The target was an ArsR-family transcriptional regulator from Negativicutes. The site on it combined a stretch of strand, nearby loops and a helical face bearing both acidic and basic side chains.

Target sequence: MKDLAQIFKALGDETRLEIVKMLRGRQLCVCEIMDAFKLSQPAISHHLKILRQAGVIDDAKEGKWVFYSLNPEAFRLIEAFLTQIRRLDEGEARRRPCSPYQIQQEEEEE

The starting binder, an antibody Fv: VH: QVQLVQSGAEVKKPGASVKVSCKASGYTFTFYRMHWVRQAPGQGLEWMGYIYPNRDNTKYNEKFRGKATMTSDTSASTAYMELSSLRSDDTAVYYCARTGHGSLVLAYWGQGTTVTVSS VL: DIVMTQSPSTLSASVGDRVTITCKASQDVLKYLAWYQQKPGKAPKLLISDAKTLQSGVPSRFSGSGSGTEFTLTISSLQPDDFATYFCQQYLMSPLTFGQGTKLEIK

Predicted complex (target, then binder):
């Protein structure tokens, strides 16, 4: 659950979502990623670090170059979680009505 | 053409250790996790864990934690698995395997290394 | 751990038969189910990924179906090359787990 929260935090950014989309089926270096954005290299590298530290992407060296690719384990974890939540939502319908007034006099606002 | 070539068969006595190697070719070794799977005689397949060579990140099936140690040598494009304190029930064929690109399924397999532990 | 249970454990069949192997997961594994073929003395060979996706070079007589907790491998017209042991494997959760295997024998 802690790992999953870090994954969601890392994906909660428009630029990082676009980087993830770029990496679909590819292995790219920083310069190739930068070509798609109007951001400085330090800004792109910052986003990549966040994604890597959360386990959303992998980095790997080939010679002097560093390449980035998606880590499919992260997306498996997301899908497993969302399916578990959807399954709870698909449980047998509750037949008992809920009333906001059943316990309303016991709440305190402070 | 991805190839995984494993070291040869080993015969060991109980209490010894063994180190199985898996030499990779036809792809960039540091880009993919290398998995290890065992198959005891007449038994099914058991996943042991993986190593990601770039950072030597490992993940073990808890059943094999303390028994197996996975390492790699990126300059030789070779993954290793060492089994310690061998017992007769460690007798098995040990496979290395790599996932397909962008995948979690084991698409490429080594030929297997037979480890026999007998007194 | 997710337990994968195959049935039958052994299946005898003749060339030309349609055969079906079933794999049950102890909990929902979505589509994250693979099928492998293994011949004696050989490494497993990946046949099907994502429950239904046939791997390159695998004959079209092989098909996969199912999702969630029940999965089926079907061989529509059995060939001599198909006599082997078949394993299902889930890869939704660690540890990755395999079924115990189904040995397909010539009748």
């Amino acid at each position: 659950m802690k790992d999953l929260a870090q994954i969601f935090k890392a994906l909660g950014d428009e630029t990082r979502l676009e980087i993830v989309k770029m990496l679909r089926g590819r292995q790219l270096c920083v310069c190739e990623i930068m070509d798609a954005f109007k951001l400085s290299q330090p800004a792109i590298s910052h986003h990549l670090k966040i994604l890597r530290q959360a386990g959303v992407i992998d980095d790997a060296k080939e010679g002097k170059w560093v390449f980035y690719s998606l880590n499919p384990e992260a997306f498996r974890l997301i899908e497993a979680f969302l399916t578990q939540i959807r399954r709870l939502d698909e449980g047998e319908a509750r037949r008992r009505p809920c009333s906001p007034y059943q316990i309303q006099q016991e709440e305190e606002e402070e | 053409q991805v190839q995984l070539v494993q070291s040869g068969a080993e015969v060991k006595k109980p209490g010894a250790s063994v180190k199985v190697s898996c030499k990779a070719s036809g792809y960039t070794f540091t880009f993919y996790r290398m998995h290890w799977v065992r198959q005891a005689p007449g038994q099914g397949l058991e996943w042991m864990g993986y190593i990601y060579p770039n950072r030597d990140n490992t993940k073990y099936n808890e059943k094999f934690r303390g028994k197996a140690t996975m390492t790699s040598d990126t300059s030789a494009s070779t993954a290793y698995m060492e089994l310690s304190s061998l017992r007769s029930d460690d007798t098995a064929v040990y496979y290395c395997a790599r996932t397909g690109h962008g995948s979690l399924v084991l698409a490429y397999w080594g030929q297997g290394t037979t480890v026999t532990v007998s007194s | 751990d997710i337990v994968m249970t195959q049935s039958p454990s052994t299946l005898s069949a003749s060339v030309g038969d349609r055969v079906t192997i079933t794999c049950k997961a102890s909990q929902d594994v979505l589509k994250y189910l693979a099928w492998y073929q293994q011949k004696p003395g050989k490494a497993p060979k990946l046949l099907i990924s994502d429950a239904k996706t046939l791997q390159s070079g695998v004959p079209s007589r092989f098909s996969g179906s199912g999702s969630g907790t029940e999965f089926t491998l079907t061989i529509s017209s059995l060939q001599p090359d198909d006599f082997a042991t078949y394993f299902c494997q889930q890869y939704l959760m660690s540890p990755l787990t395999f079924g115990q295997g189904t040995k397909l024998e010539i009748k």

Every structure and outcome here came from a model's prediction, not from an experiment. Residues are numbered sequentially along each chain, not by an antibody scheme. Binder residues are marked heavy or light, and all others belong to the target. Each step was made on the working design, the best one so far.

## Step 1: Across the heavy loops

With heavy F31Y, R33G, R55H and L104I, predicted binding fell far below that of the starting design. Heavy R33 had formed salt bridges with D58 and E73, and heavy R55 with D59. Heavy F31 had nestled among Q27, A60, E62 and F67, while heavy L104 lay against the helix. The variant could not be placed reliably. Glycine cannot replace arginine's charge, a plausible cost, though no substitution was isolated.

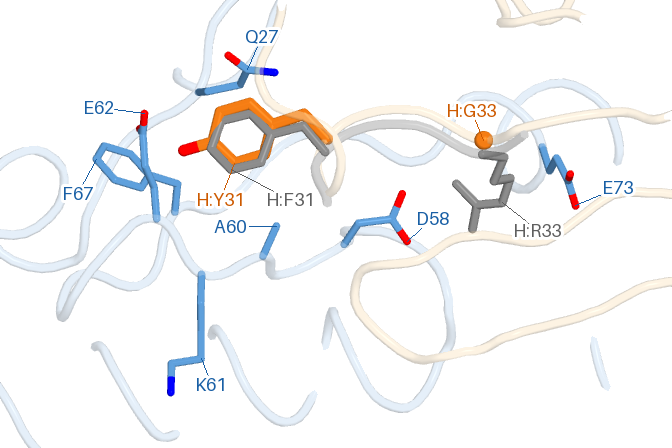
Heavy F31Y and R33G laid onto the earlier pose near D58, F67 and E73, with old side chains gray, new ones orange and target residues blue. Only one of the repeated predictions is pictured each time, with dashes for its possible hydrogen bonds; the text counts only contacts that most of the models share.

## Step 2: Bulk and basic side chains

Heavy R33K, G102M and L104Y with light L30R were predicted to be strongly unfavorable. Heavy L104 had rested on P72, E73 and R76, heavy G102 had grazed P72, and light L30 had met E79 and T83. No dependable complex emerged. Larger side chains may have crowded the helix, and lysine may have failed to reproduce the salt bridges of heavy R33.

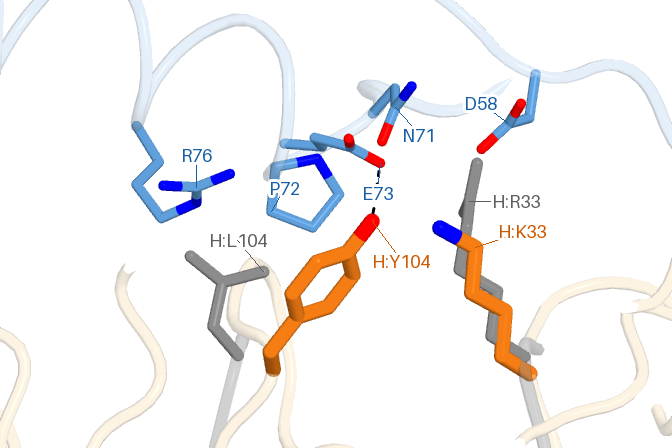
Heavy L104Y and R33K with target D58, P72, E73 and R76.

## Step 3: Heavy 50 and 55

Heavy Y50W and R55N were a predicted regression from the working design. Heavy Y50 had leaned on E73 and hydrogen-bonded to it, while heavy R55 had paired with D59 close to the target's R52. The substitutions removed a hydroxyl and a charge, but the variant's position was too uncertain to show which mattered.

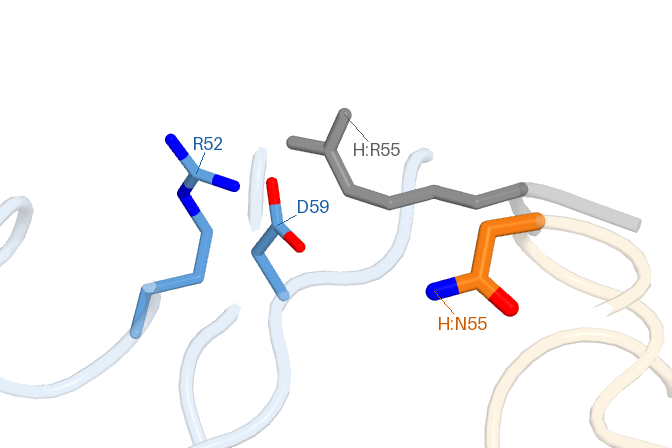
Heavy R55N beside target R52 and D59.

## Step 4: Along the strand and loop

Heavy T30Q, Y52F, N54G and H101F raised predicted binding, and all were carried forward. Where heavy H101 had touched only Q27, phenylalanine spread across G25, R26 and Q27. Heavy Q30 kept threonine's hydrogen bond to the K61 backbone and added packing against A60 and K61. Heavy F52 stayed on D58.

Heavy G54 gave up asparagine's hydrogen bonds to D59 and only brushed A60, and heavy F31 lost touch with E62. Broader packing may have outweighed those losses, but the credit belonged to the group.

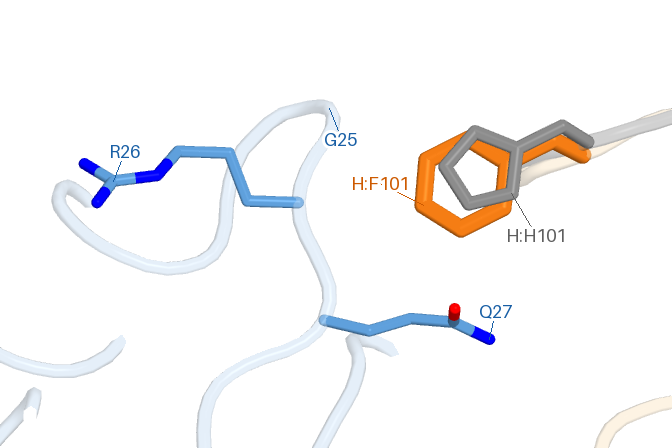
Heavy H101F with target G25, R26 and Q27.

## Step 5: A methyl group at light 94

Light S94T had essentially no predicted effect and was not kept. Neither serine nor threonine made a lasting contact with the target here, so the extra methyl group apparently had nothing to engage.

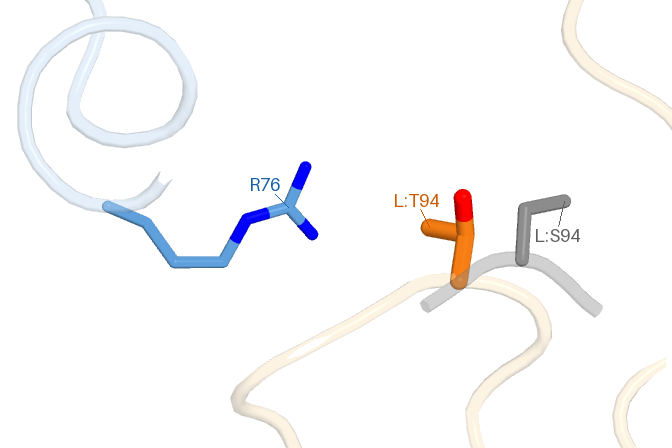
Light S94T with target R76.

## Step 6: Heavy 52 and light 92

Heavy F52Y and light L92N sent predicted binding sharply down. Heavy F52 had lain against D58, and the backbone of light L92 had hydrogen-bonded to R76. The variant had no trustworthy placement. Since the starting design had accommodated heavy Y52, suspicion leaned toward the polar replacement for leucine, although the heavy loop had also changed since then.

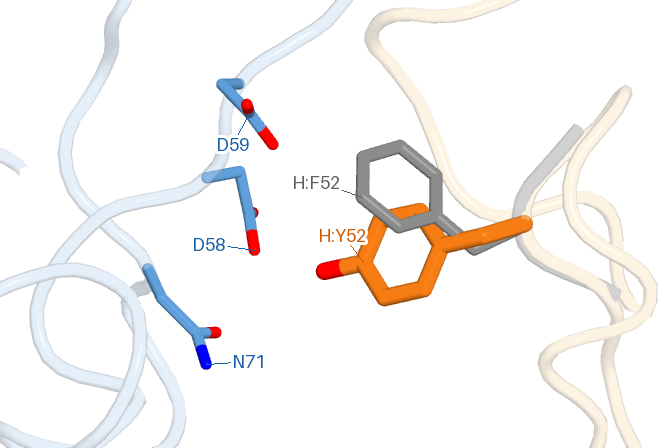
Heavy F52Y laid onto the earlier pose near target D58, D59 and N71.

## Step 7: Both ends of the site

Heavy T28K, Q30W and R55H with light Y32Q were computed to be highly unfavorable. Each replaced a residue with a polar partner: heavy T28 with E62, heavy Q30 with the K61 backbone, heavy R55 with D59, and light Y32 with E79. The new contacts could not be resolved, but disturbing strand and helix together may have been too much.

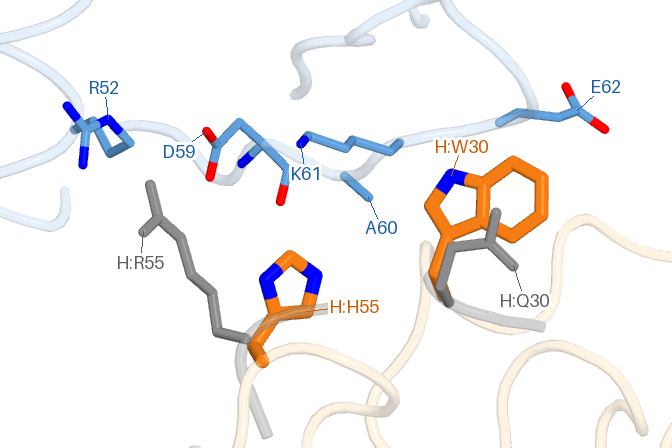
Heavy Q30W and R55H overlaid on the earlier pose near target R52, D59 and K61.

## Step 8: Lysine in, lysine out

Heavy L104K and light K31Y were a large predicted regression, with no settled binding geometry. Heavy L104 had covered P72, E73 and R76, and light K31 had formed a salt bridge with E79. Tyrosine could not supply that charge, while the new lysine may have been repelled by R76 despite having E73 nearby.

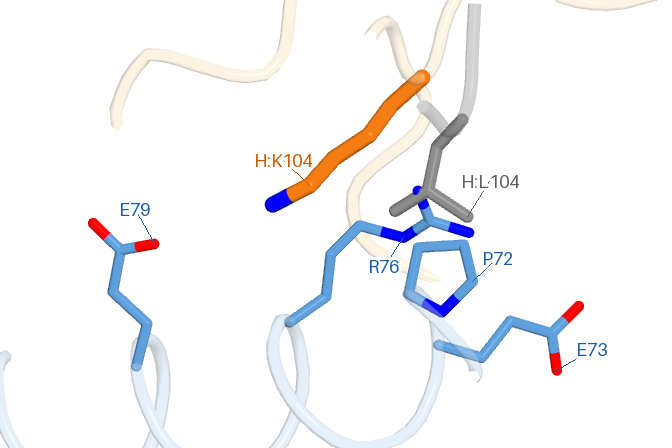
Heavy L104K with target P72, E73, R76 and E79.

## Step 9: Heavy 55 alone

With heavy R55N by itself, predicted binding rose greatly, and this became the working design. Arginine had reached D59 at the price of pressing against the target's positive R52. The shorter, neutral asparagine hydrogen-bonded to both the side chain and backbone of D59, probably keeping a good fit without the repulsion.

Nearby, heavy G54 gained a backbone-to-backbone hydrogen bond with K61 as heavy Q30 lost its own bond there. Heavy F52 picked up A60, and heavy F31 regained E62. In hindsight, heavy Y50W looked the likelier problem in step 3, though the surrounding sequence had differed.

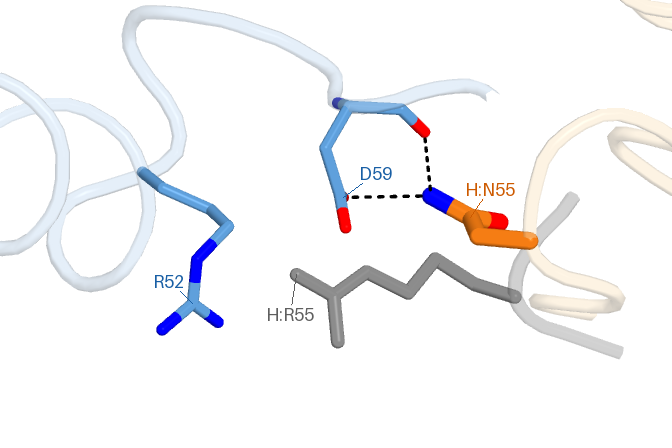
Heavy R55N with target R52 and D59.

## Step 10: Heavy 59 and light 92

Heavy K59Y and light L92E were very unfavorable in the prediction. Heavy K59 had by now been paired with E73, a salt bridge that tyrosine cannot make. Light L92 had bonded to R76 through its backbone. Glutamate might seem suited to that arginine, but the helix also carried acidic E73 and E79. Without a credible structure, repulsion remained a guess.

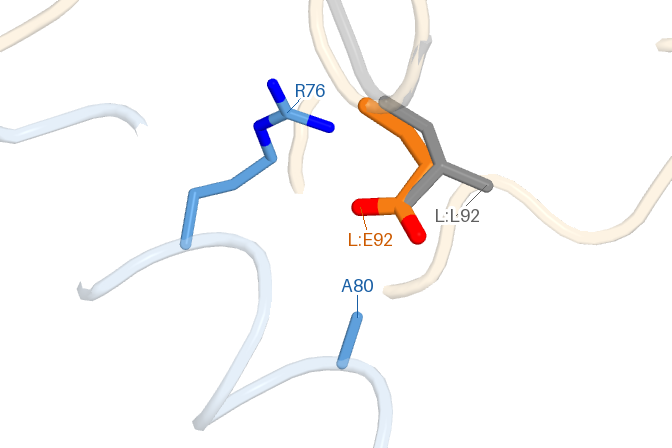
Light L92E laid onto the earlier pose near target R76 and A80.

## Step 11: Glycine at heavy 56

Heavy D56G brought no real predicted change from the working design and was left behind. Neither residue engaged the target consistently, suggesting that this acid contributed little to the interface.

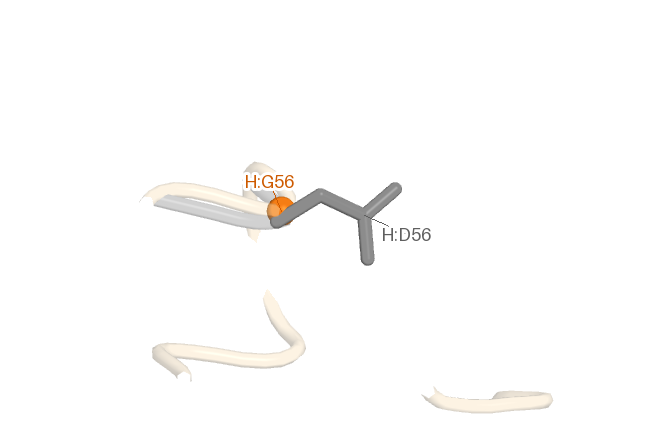
Heavy D56G, with no target residue close enough to draw.

## Step 12: Leucine at heavy 103

Heavy S103L lowered predicted binding. Like serine, leucine only skimmed P72, so its bulk bought no packing. Meanwhile, heavy R33 and heavy K59 both lost their salt bridges to E73, which suggested an indirect cost through a shift in the neighboring interface.

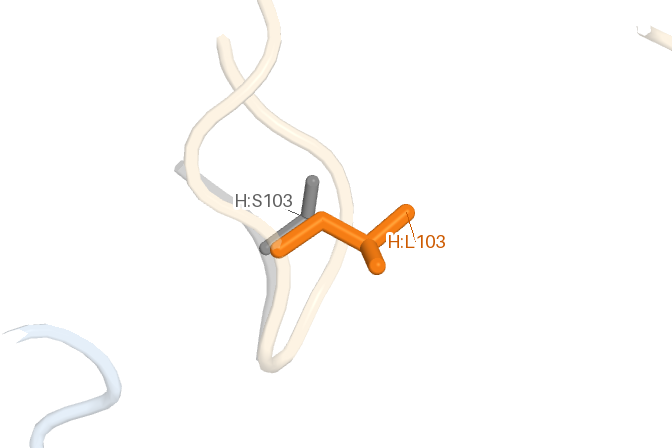
Heavy S103L, with no target residue within drawing range.

## Step 13: Light 91 and 94

Light Y91H and S94T were predicted to be favorable, and both joined the working design. Light Y91 had grazed R76, whereas histidine made no persistent contact. Unlike the serine before it, light T94 packed against E73 and hydrogen-bonded to it through backbone and side chain. Heavy G102 gained a backbone hydrogen bond to R76, and light L30 and light Y32 settled against E79. In exchange, heavy R33 and heavy Y50 let go of E73.

Light S94T alone had made no difference in step 5, so its new role may have depended on the histidine, the intervening heavy R55N, or both.

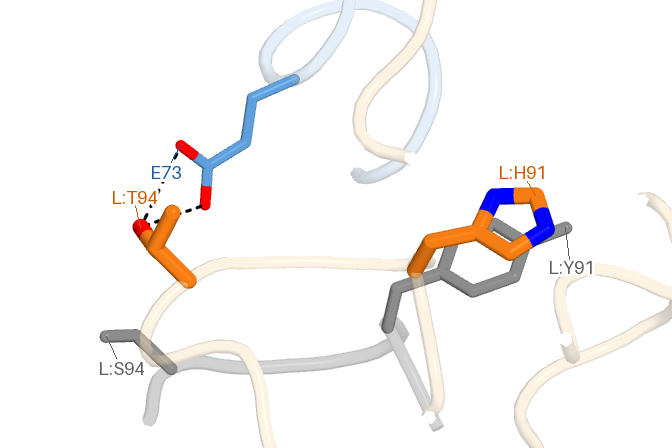
Light S94T and Y91H with target E73.

## Step 14: Heavy 103 and light 32

Heavy S103W and light Y32Q produced a steep computed regression. Light Y32 had laid its ring against R76 and E79 and hydrogen-bonded to E79, while heavy S103 had just reached P72 and R76. The variant's placement was unclear. Losing the tyrosine could have hurt, as could bulk where leucine had already fared poorly.

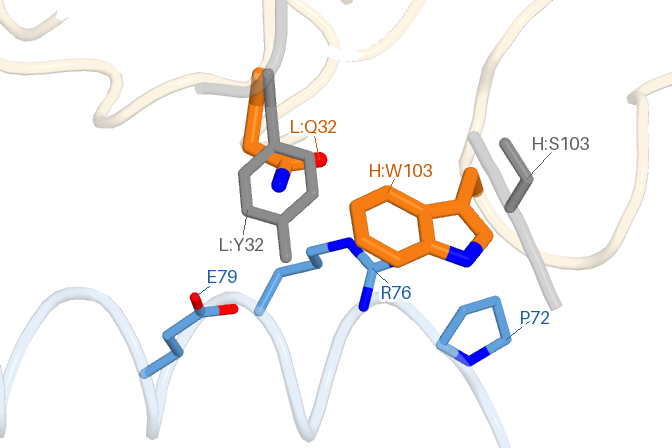
Heavy S103W and light Y32Q overlaid on the earlier pose near target P72, R76 and E79.

## Step 15: A histidine and new charges

Heavy N55H with light Y32D, L92E and T94K drove predicted binding far down. Heavy N55 had bonded to D59, light Y32 to E79 and light T94 to E73, while light L92 had rested on R76 and A80. No reliable arrangement was found. Acids near E79 and a ring replacing the compact asparagine were both plausible liabilities.

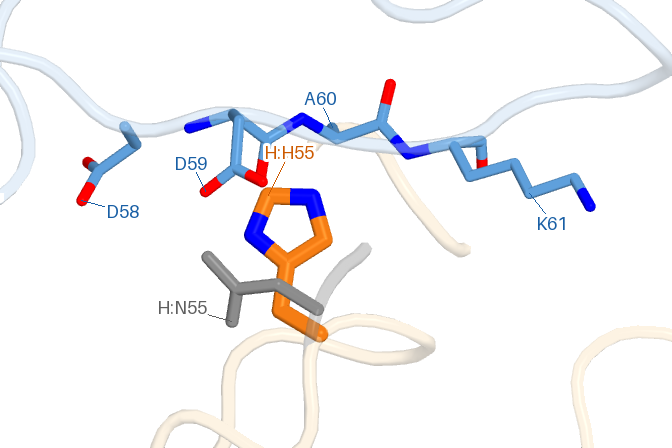
Heavy N55H laid onto the earlier pose near target D58, D59, A60 and K61.

## Step 16: A pair of valines

Heavy Q30V and light M93V had no appreciable predicted effect and were not adopted. Heavy Q30 had by then only brushed the strand, and valine packed against E62 as heavy T28 lost that contact. Light V93 kept methionine's contact with L77 but not with E73, and light D28 lost its salt bridge to R87. The contacts did not explain why these losses cost so little.

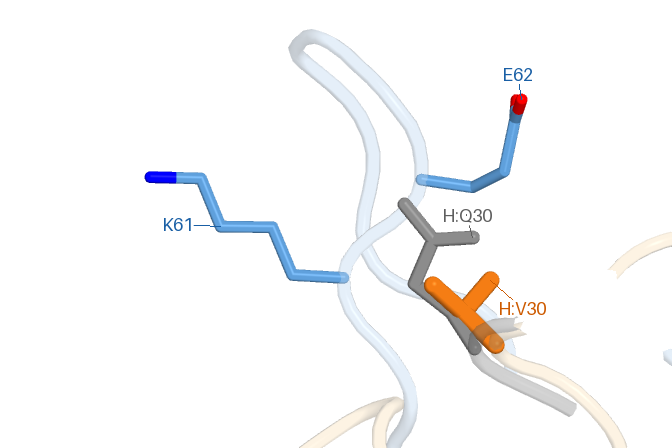
Heavy Q30V with target K61 and E62.

## The best design and its lessons

The best design came from step 13 and was predicted to bind far better than the start, with a confidently modelled interface. It carried heavy T30Q, Y52F, N54G, R55N and H101F, plus light Y91H and S94T.

Its sequence: VH: QVQLVQSGAEVKKPGASVKVSCKASGYTFQFYRMHWVRQAPGQGLEWMGYIFPGNDNTKYNEKFRGKATMTSDTSASTAYMELSSLRSDDTAVYYCARTGFGSLVLAYWGQGTTVTVSS VL: DIVMTQSPSTLSASVGDRVTITCKASQDVLKYLAWYQQKPGKAPKLLISDAKTLQSGVPSRFSGSGSGTEFTLTISSLQPDDFATYFCQQHLMTPLTFGQGTKLEIK

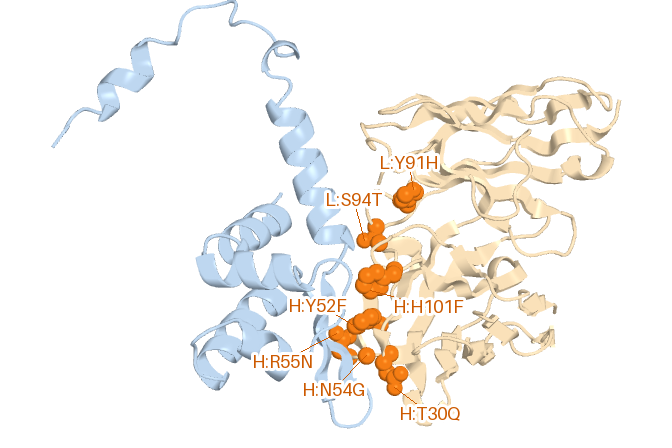
The whole final complex, with the target pale blue, the binder pale orange and side chains that differ from the start as orange spheres.

Along the strand, the predictions most clearly favored a compact, neutral hydrogen-bonding residue at heavy 55, where asparagine engaged D59 without placing a positive charge beside R52. Around it, the favored design used phenylalanines at heavy 31, 52 and 101 to cover strand and loop, arginine at heavy 33 to pair with D58, and the backbone of heavy G54 to meet K61.

On the helix, it combined hydrophobic packing from heavy L104 and light L30, L92 and M93 with hydroxyl groups facing the acids: light Y32 for E79 and light T94 for E73. The backbone of heavy G102 held R76, and light D28 paired with R87 beyond the helix.

The predictions disfavored bulk at heavy 103. They also went against new charges at heavy 104 or light 92, histidine at heavy 55, and replacement of heavy R33 or light Y32, though these warnings were less certain because those substitutions came only in groups.